# Substitutions in a nanobody against an archaeal peptidylprolyl isomerase

The target is a peptidylprolyl isomerase from Archaea: MIFLTSFKIVTEALDPDGIGLWDALTGGEEPSDIILLNSSVVLEISYVDSTDTRVDVDVEIELRPDFAPIHVENFLKLTSDGKYDNTEFHRIIDNFMIQGGDIDHLEGRGGYAGKWFGYCNGQESNSSDDCDQSSWTIPDETSSENPGLLHESCTISMAKTAPPNTGGSQFFLIPEDSEPKHLNGVHTVFGEIVSGCEHVTAISEVPTSGESPVNTVQLKNAYIVV

The starting nanobody, numbered sequentially along its chain: QVQLVESGGGLVQAGGSLRLSCAASGFTFDNVWWHWYRQAPGKEREWVAAIDSVTGDTHYADSVKGRFTISRDNAKNTVYLQMNSLKPEDTAVYYCNVSYYRGGILLVQYWGQGTQVTVSS

Backbone model:
Amino acid sequence: MIFLTSFKIVTEALDPDGIGLWDALTGGEEPSDIILLNSSVVLEISYVDSTDTRVDVDVEIELRPDFAPIHVENFLKLTSDGKYDNTEFHRIIDNFMIQGGDIDHLEGRGGYAGKWFGYCNGQESNSSDDCDQSSWTIPDETSSENPGLLHESCTISMAKTAPPNTGGSQFFLIPEDSEPKHLNGVHTVFGEIVSGCEHVTAISEVPTSGESPVNTVQLKNAYIVV
Amino acid sequence: QVQLVESGGGLVQAGGSLRLSCAASGFTFDNVWWHWYRQAPGKEREWVAAIDSVTGDTHYADSVKGRFTISRDNAKNTVYLQMNSLKPEDTAVYYCNVSYYRGGILLVQYWGQGTQVTVSS
């Protein structure tokens, strides 16, 4: 179990094996007894800006486990395991969002949950024994009657298909002038960009071929801060 | 450039059947989920059904299970929704969309005209 100085991860577990206050990896558990409510993640992104210069920028996301605890747990697990490092923002749509976090294929065809959350390819299951890791998904934490956080400017949301419970690792960031309301109650918003949203906007405006950036937009590193 | 066109709606009596079609042009979708959505007057758009373009695996909203069947014809780049045992509550405009297989977002950001289904009592 490993923690930051001014913050405790509720643990719950505690348990790297995923029980209780999970994320308690000691003798099989993640750091226990730590409240995740104050975690932020910094994304270090490299892209070619409007002056044709490759630059590194930071985007800091304050996570909202009060609305989407499972999405936050999954995002932190993938981040702490280094799964997002050297991935790409493979899908970019001006005035809408930038999408990345495919830990499997980098071009948007893959990704899976950072641990077993009880869902195999969107289907609830009692055991991971018959579920390949590449098919691990997380449950939705939104609905039409209880959407939670809305898709507002400068938020992070989970990529998925229309069937329930199909989120894996891919996420998208919403730039400053986008509020894609068609996604409310369908995709789960799990955090807010508290620093660097102007960079998300700039990245959303890079040249693209179709929806793919002409020059690679790289997520070089993701890390947890408290 | 990419267009999805819904058709096959109409007026039908309760207990009746309709078959909707959604044809794509300007692009052939591979490794996607095809979706049907519907929006009743004064309500939010709701998901109805999905089919995997490669495996043919299907998913349905609870409100339509056992009554609706989604199917695809990859050679025609077309998806169908067979709607049986229709109820007045199925009255809505029906839309299709696509998303990438796992980790996708709805690809077509507009909700076009759709196709109207009206079920009379």

Nothing here is measured at the bench; all structures and effects on binding are model predictions.

## Round 1: Gly104Gln + Leu106Lys

In the binder's CDR3, Gly104 forms a backbone-to-backbone hydrogen bond with target Lys160, and Leu106 grazes target His187. Compared with the starting design, Gly104Gln + Leu106Lys produces much looser predicted binding.

The variant has no reliable pose. A side chain at 104 may disturb a backbone shape that glycine allows, or the charge at 106 may be unwelcome. Both substitutions are dropped.

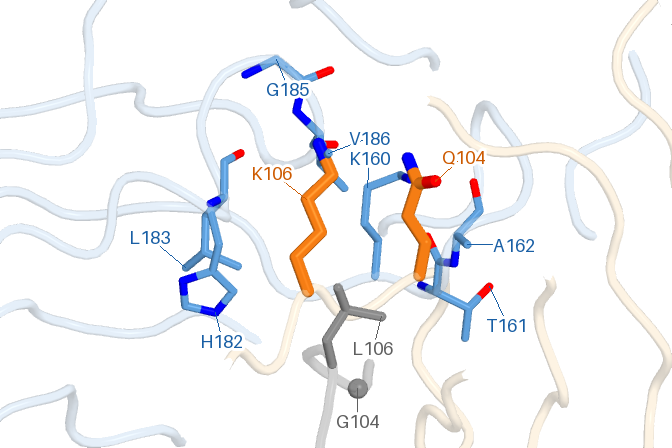
Gly104Gln + Leu106Lys laid onto the earlier pose near target Lys160, His182 and Val186, with old side chains gray, new ones orange and target residues blue. These views use one predicted model apiece and draw its polar contacts as dashes; a bond that most other predictions lack is treated as absent in the text.

## Round 2: Thr55Ser + Asp57Ser

Neither Thr55 nor Asp57, both in the binder's CDR2, touches the target consistently. Predicted effect on affinity, Thr55Ser + Asp57Ser: strongly beneficial. This becomes the best design so far.

The serines make no steady contact either, but the pose shifts. Binder Glu44 and Lys65 gain hydrogen bonds to target Asn146 and Gln123. Meanwhile binder Trp47 leaves target Ala162 and Pro163, and binder Asp62 approaches the similarly charged target Glu124. The benefit seems indirect, perhaps from removing a negative charge opposite an acidic protein, though neither substitution is tested alone.

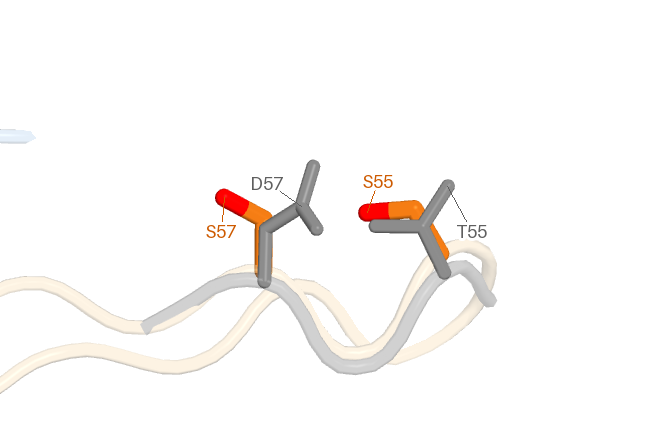
Thr55Ser + Asp57Ser, with the old binder laid onto the new pose and no target residue near enough to draw.

## Round 3: Leu107Asp

Binder Leu107, in CDR3, lightly brushes target Arg91, Phe96 and His182. In the computational screen, Leu107Asp is predicted to weaken binding severely.

No convincing pose emerges, despite the nearby arginine. A carboxylate probably pays too much to shed water beside target Phe96. Leucine stays.

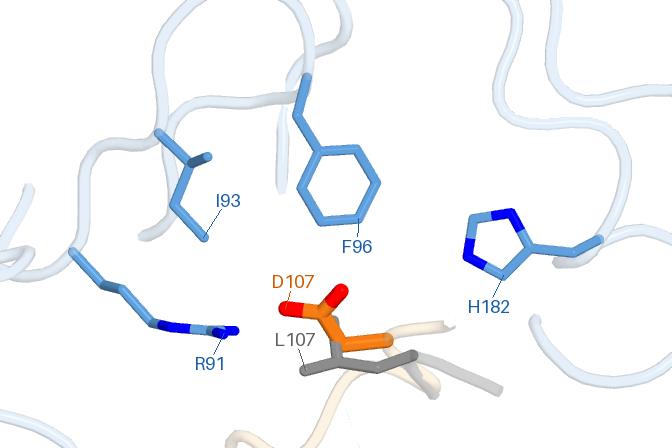
Leu107Asp beside target Arg91, Ile93, Phe96 and His182.

## Round 4: Leu106Gln

Binder Leu106 now hydrogen-bonds through its backbone to target His182 and His187 and rests against target Val186. Against the best design so far, Leu106Gln produces far looser modelled binding and is discarded.

Glutamine keeps all those contacts, although binder Glu44 loses its bond to target Asn146. The local contacts don't explain so large a drop, but a polar amide may be a poor partner for valine.

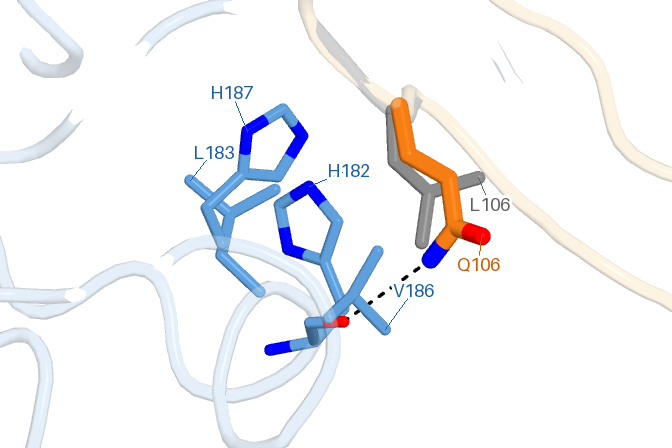
Leu106Gln among target His182, Leu183, Val186 and His187.

## Round 5: Leu106Thr + Leu107Asn

These neighboring binder leucines lie against target Val186 and, more loosely, Phe96. Expected effect on affinity, Leu106Thr + Leu107Asn: heavily detrimental.

The model cannot place this variant with confidence. Both replacements are smaller and more polar, so lost hydrophobic surface is a plausible cause, as in the previous two rounds. Both leucines remain.

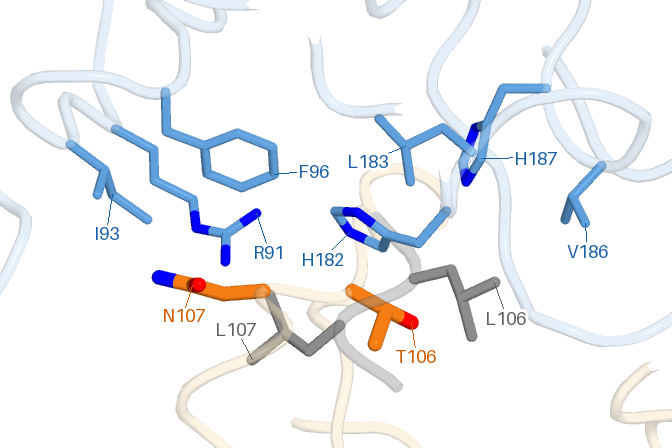
Leu106Thr + Leu107Asn near target Arg91, Phe96, His182 and Val186.

## Round 6: Tyr101Val + Leu106Met

Tyr101, in the binder's CDR3, packs against target Thr161 and Ala162, while Leu106 sits on target Val186. The screen predicts that Tyr101Val + Leu106Met probably weakens binding, so it is not kept.

Methionine preserves the backbone bonds and Val186 contact and adds packing on target His182. Valine reaches Ala162 but misses Thr161. That loss may outweigh anything methionine offers.

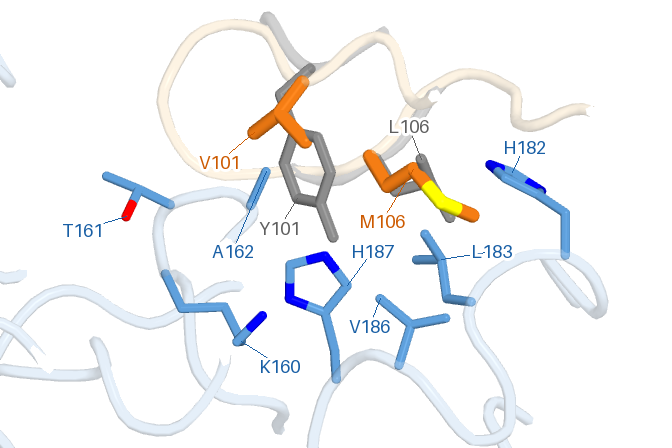
Tyr101Val + Leu106Met with target Thr161, Ala162, His182 and Val186.

## Round 7: Gly103Tyr + Leu106Phe

Binder Gly103 makes a backbone hydrogen bond to target Gln99, and Leu106 occupies the spot beside target Val186 and His187. Relative to the best design so far, Gly103Tyr + Leu106Phe produces much looser computed binding.

No dependable pose is found. Two added rings may crowd a closely fitting loop, although either could be responsible alone. Neither carries forward.

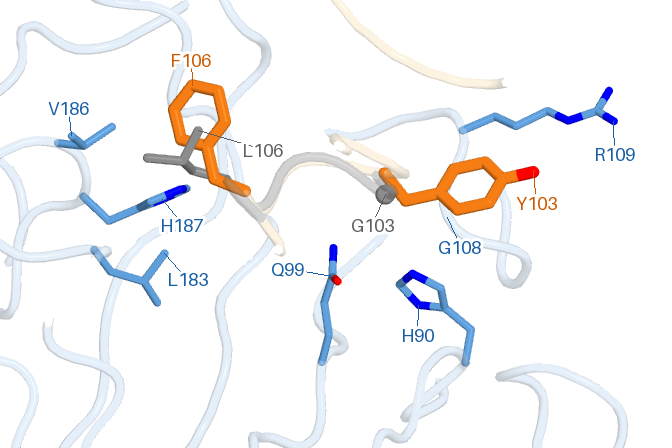
Gly103Tyr + Leu106Phe near target Gln99, Arg109, Val186 and His187.

## Round 8: Leu106Ile

Here binder Leu106, with its Val186 packing and backbone bonds to the target's two histidines, changes alone. Effect on affinity, Leu106Ile: essentially none expected.

Isoleucine keeps both bonds and packs on target Leu183, Val186 and His187, while binder Ile105 loses Leu183. The neighbors seem to trade a contact, and an equally sized hydrocarbon serves about as well. With no clear gain, leucine stays.

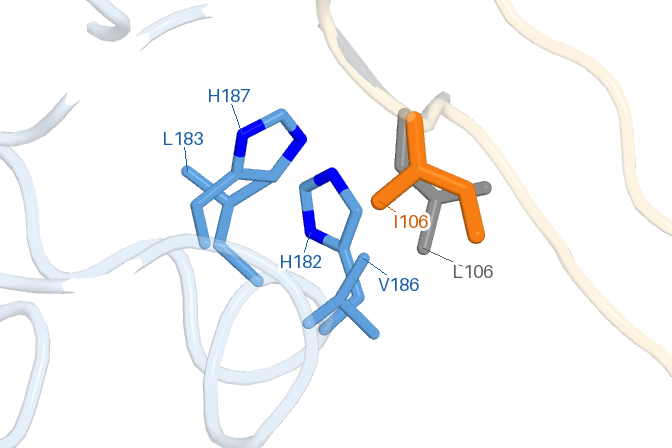
Leu106Ile against target His182, Leu183, Val186 and His187.

## Round 9: Tyr101Asp

Binder Tyr101 covers target Thr161 and Ala162. In the screen, Tyr101Asp is predicted to weaken binding drastically and is set aside.

The complex has no trustworthy pose. Aspartate removes a broad ring and puts a charge beside two uncharged residues, which likely makes it a poor substitute on both counts.

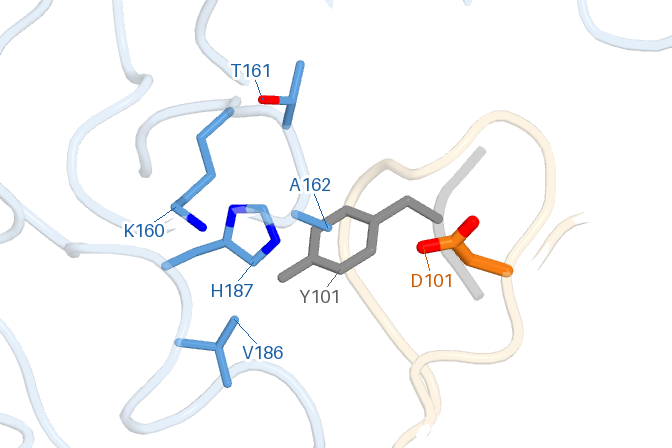
Tyr101Asp laid onto the earlier pose near target Lys160, Thr161 and Ala162.

## Round 10: Ser99Asp + Tyr101Phe

Binder Ser99, in CDR3, just reaches target Ala162, beside the Tyr101 contact with Thr161 and Ala162. Compared with the best design so far, Ser99Asp + Tyr101Phe produces far looser predicted binding.

Again the pose is unresolved. Since phenylalanine retains the ring, the new charge is the likelier suspect, but a role for the tyrosine hydroxyl cannot be excluded. Both are dropped.

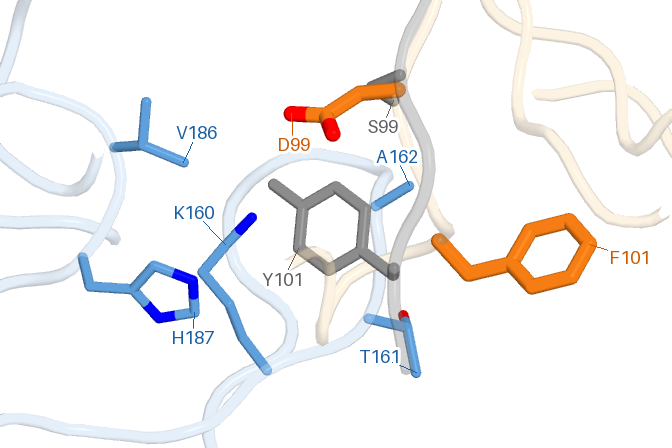
Ser99Asp + Tyr101Phe laid onto the earlier pose near target Thr161 and Ala162.

## Round 11: His59Gly + Tyr101Val

His59, in the binder's CDR2, leans on target Pro163, and Tyr101 on target Thr161 and Ala162. Modelled effect on affinity, His59Gly + Tyr101Val: strongly detrimental.

Glycine gives up the proline and only skims target Gln123, while valine again holds just Ala162. Thinning the packing at two points on one target loop probably explains the loss. The original residues stay.

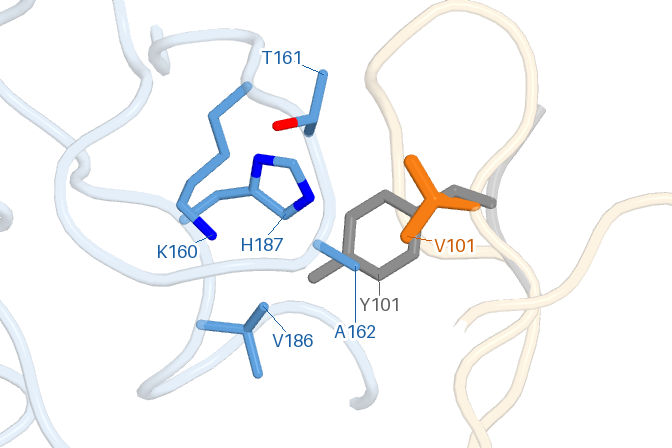
Tyr101Val near target Lys160, Thr161 and Ala162.

## Round 12: His35Tyr

His35, in the binder's CDR1, contacts target Ala162. The screen predicts that His35Tyr weakens binding greatly, and histidine is retained.

Tyrosine actually touches more, packing on target Thr161, Ala162 and Pro163 and hydrogen-bonding to the Ala162 backbone. However, binder Tyr101 loses Thr161. The larger ring may displace a better interaction, so additional contacts need not mean a better fit.

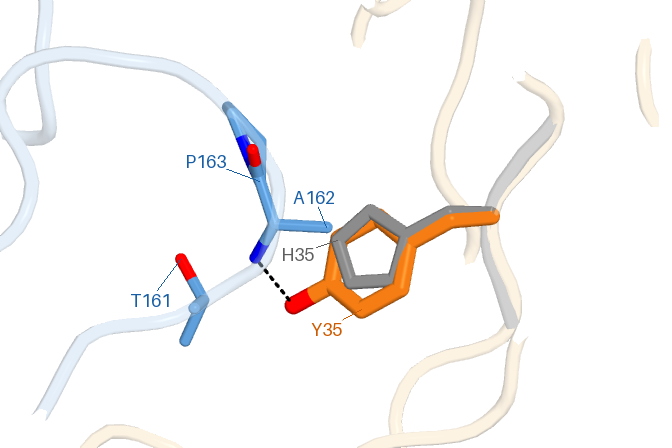
His35Tyr beside target Thr161, Ala162 and Pro163, with the old binder laid onto the new pose.

## Round 13: Leu107Ile

Binder Leu107 has only glancing contact with target Arg91, Phe96 and His182. Against the best design so far, Leu107Ile produces tighter predicted binding, and the substitution carries forward.

Isoleucine touches the same residues just as lightly, so contacts don't account for the gain. It stays nonpolar, unlike the aspartate and asparagine tried here, and its branching near the backbone may steady the loop.

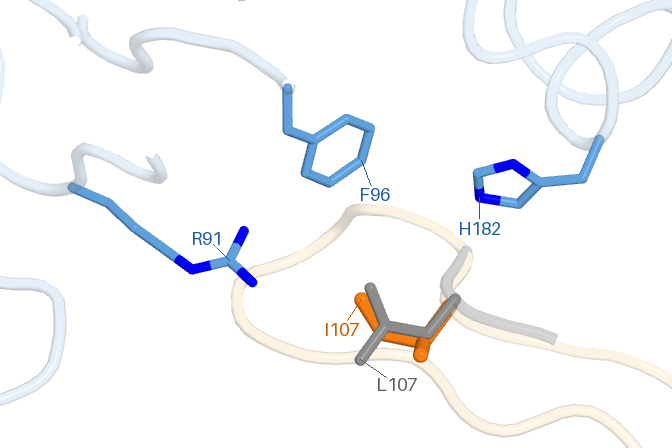
Leu107Ile next to target Arg91, Phe96 and His182.

## Round 14: Trp33Leu + Ile105His

Binder Trp33, in CDR1, lies on target Ala162 and Pro163. Binder Ile105, in CDR3, sits in a pocket of target Phe96, Met97, Gln99, Phe172 and Leu183. Predicted effect on affinity, Trp33Leu + Ile105His: severely detrimental.

No credible pose remains. A polar ring probably suits this mostly hydrophobic pocket poorly, and leucine offers less surface than tryptophan, but the two effects cannot be separated. Neither is kept.

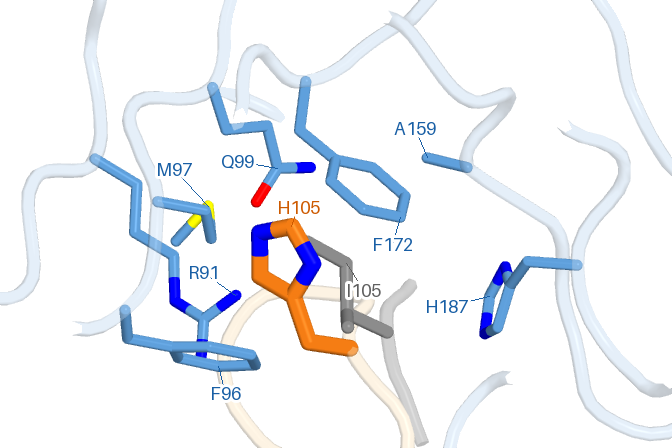
Ile105His laid onto the earlier pose among target Phe96, Met97, Gln99 and Phe172.

## Round 15: Tyr101Ile + Ile105Leu

Binder Tyr101 spans target Thr161 and Ala162, and Ile105 fills the pocket out to target Leu183. In the screen, Tyr101Ile + Ile105Leu is predicted to weaken binding substantially and is discarded.

Isoleucine at 101 misses Thr161, as valine does. Leucine at 105 keeps the other pocket contacts but loses Leu183. Shape seems to matter beyond hydrophobicity, at one position or both.

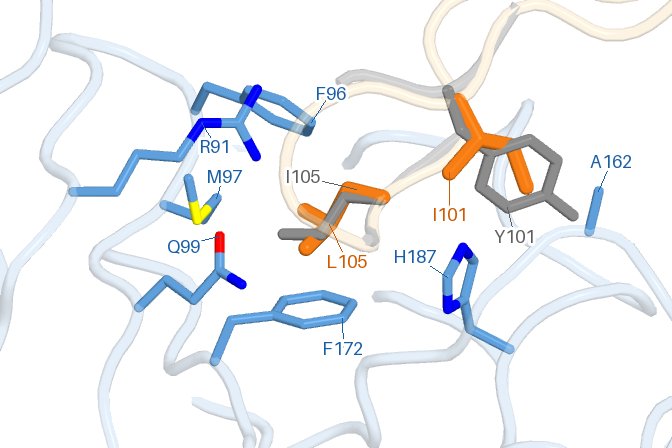
Tyr101Ile + Ile105Leu with target Phe96, Met97, Ala162 and Phe172.

## Round 16: Arg102Lys

Arg102, in the binder's CDR3, packs on target Arg91 and Glu211 and forms a salt bridge with Glu211. Its backbone hydrogen-bonds to Arg91, whose positive charge lies close to its own. Compared with the best design so far, Arg102Lys produces roughly equivalent predicted binding.

Lysine preserves the packing, backbone bond and salt bridge without the close approach of like charges. Either long, positive side chain appears adequate, and arginine stays.

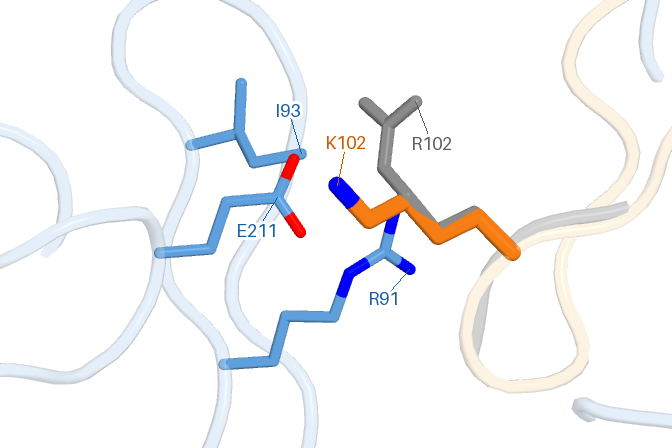
Arg102Lys near target Arg91, Ile93 and Glu211.

## Round 17: Asn31Arg

Asn31, in the binder's CDR1, has no lasting target contact. Effect on affinity, Asn31Arg: little or none expected.

Arginine finds no partner either, presumably remaining in solvent. Binder Ile107 gains a backbone hydrogen bond to target His182, without a clear predicted benefit. Asparagine is retained.

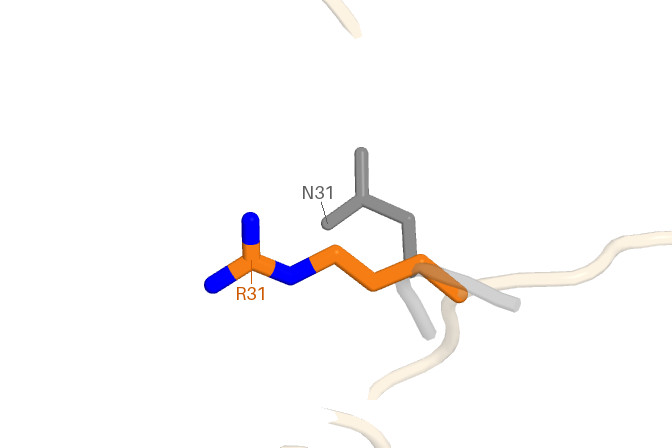
Asn31Arg, with no target residue near enough to draw.

## What the predictions favor

The best design overall carries Thr55Ser + Asp57Ser + Leu107Ile. It has a confidently modelled interface and is predicted to bind far better than the start.

Its sequence: QVQLVESGGGLVQAGGSLRLSCAASGFTFDNVWWHWYRQAPGKEREWVAAIDSVSGSTHYADSVKGRFTISRDNAKNTVYLQMNSLKPEDTAVYYCNVSYYRGGILIVQYWGQGTQVTVSS

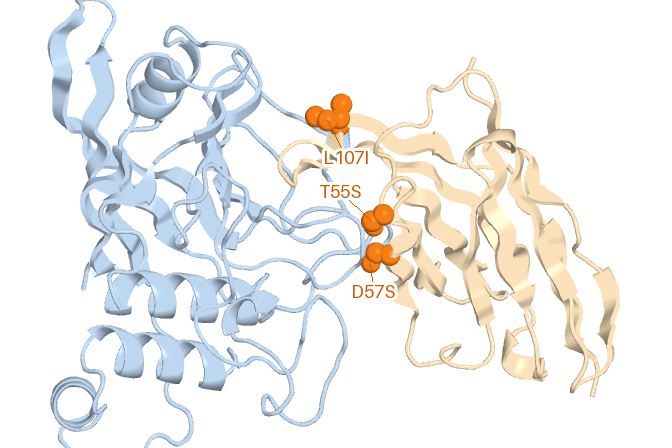
The final complex, with the target pale blue, the binder pale orange and side chains that differ from the start as orange spheres.

The predictions favor a binder whose CDR3 places Ile105 in the target's pocket around Phe96, Met97 and Phe172. The binder's glycines at 103 and 104 supply backbone bonds to target Gln99 and Lys160 and look worth keeping, though each is changed only in a pair. Binder position 102 takes arginine or lysine opposite target Glu211. Position 106 suits leucine or isoleucine against target Val186, and 107 prefers isoleucine.

Along the target's loop from Thr161 to Pro164, the modelled packing comes from rings: binder Trp33, His35, Trp47, His59 and Tyr101. Binder framework residues Gln39 and Lys65 add hydrogen bonds to target Glu145 and Gln123. Away from direct contact, the serine pair at binder 55 and 57 is favored.

The models argue against polar or charged side chains at binder 106 and 107, small or acidic replacements for Tyr101, and enlarging His35 to tyrosine.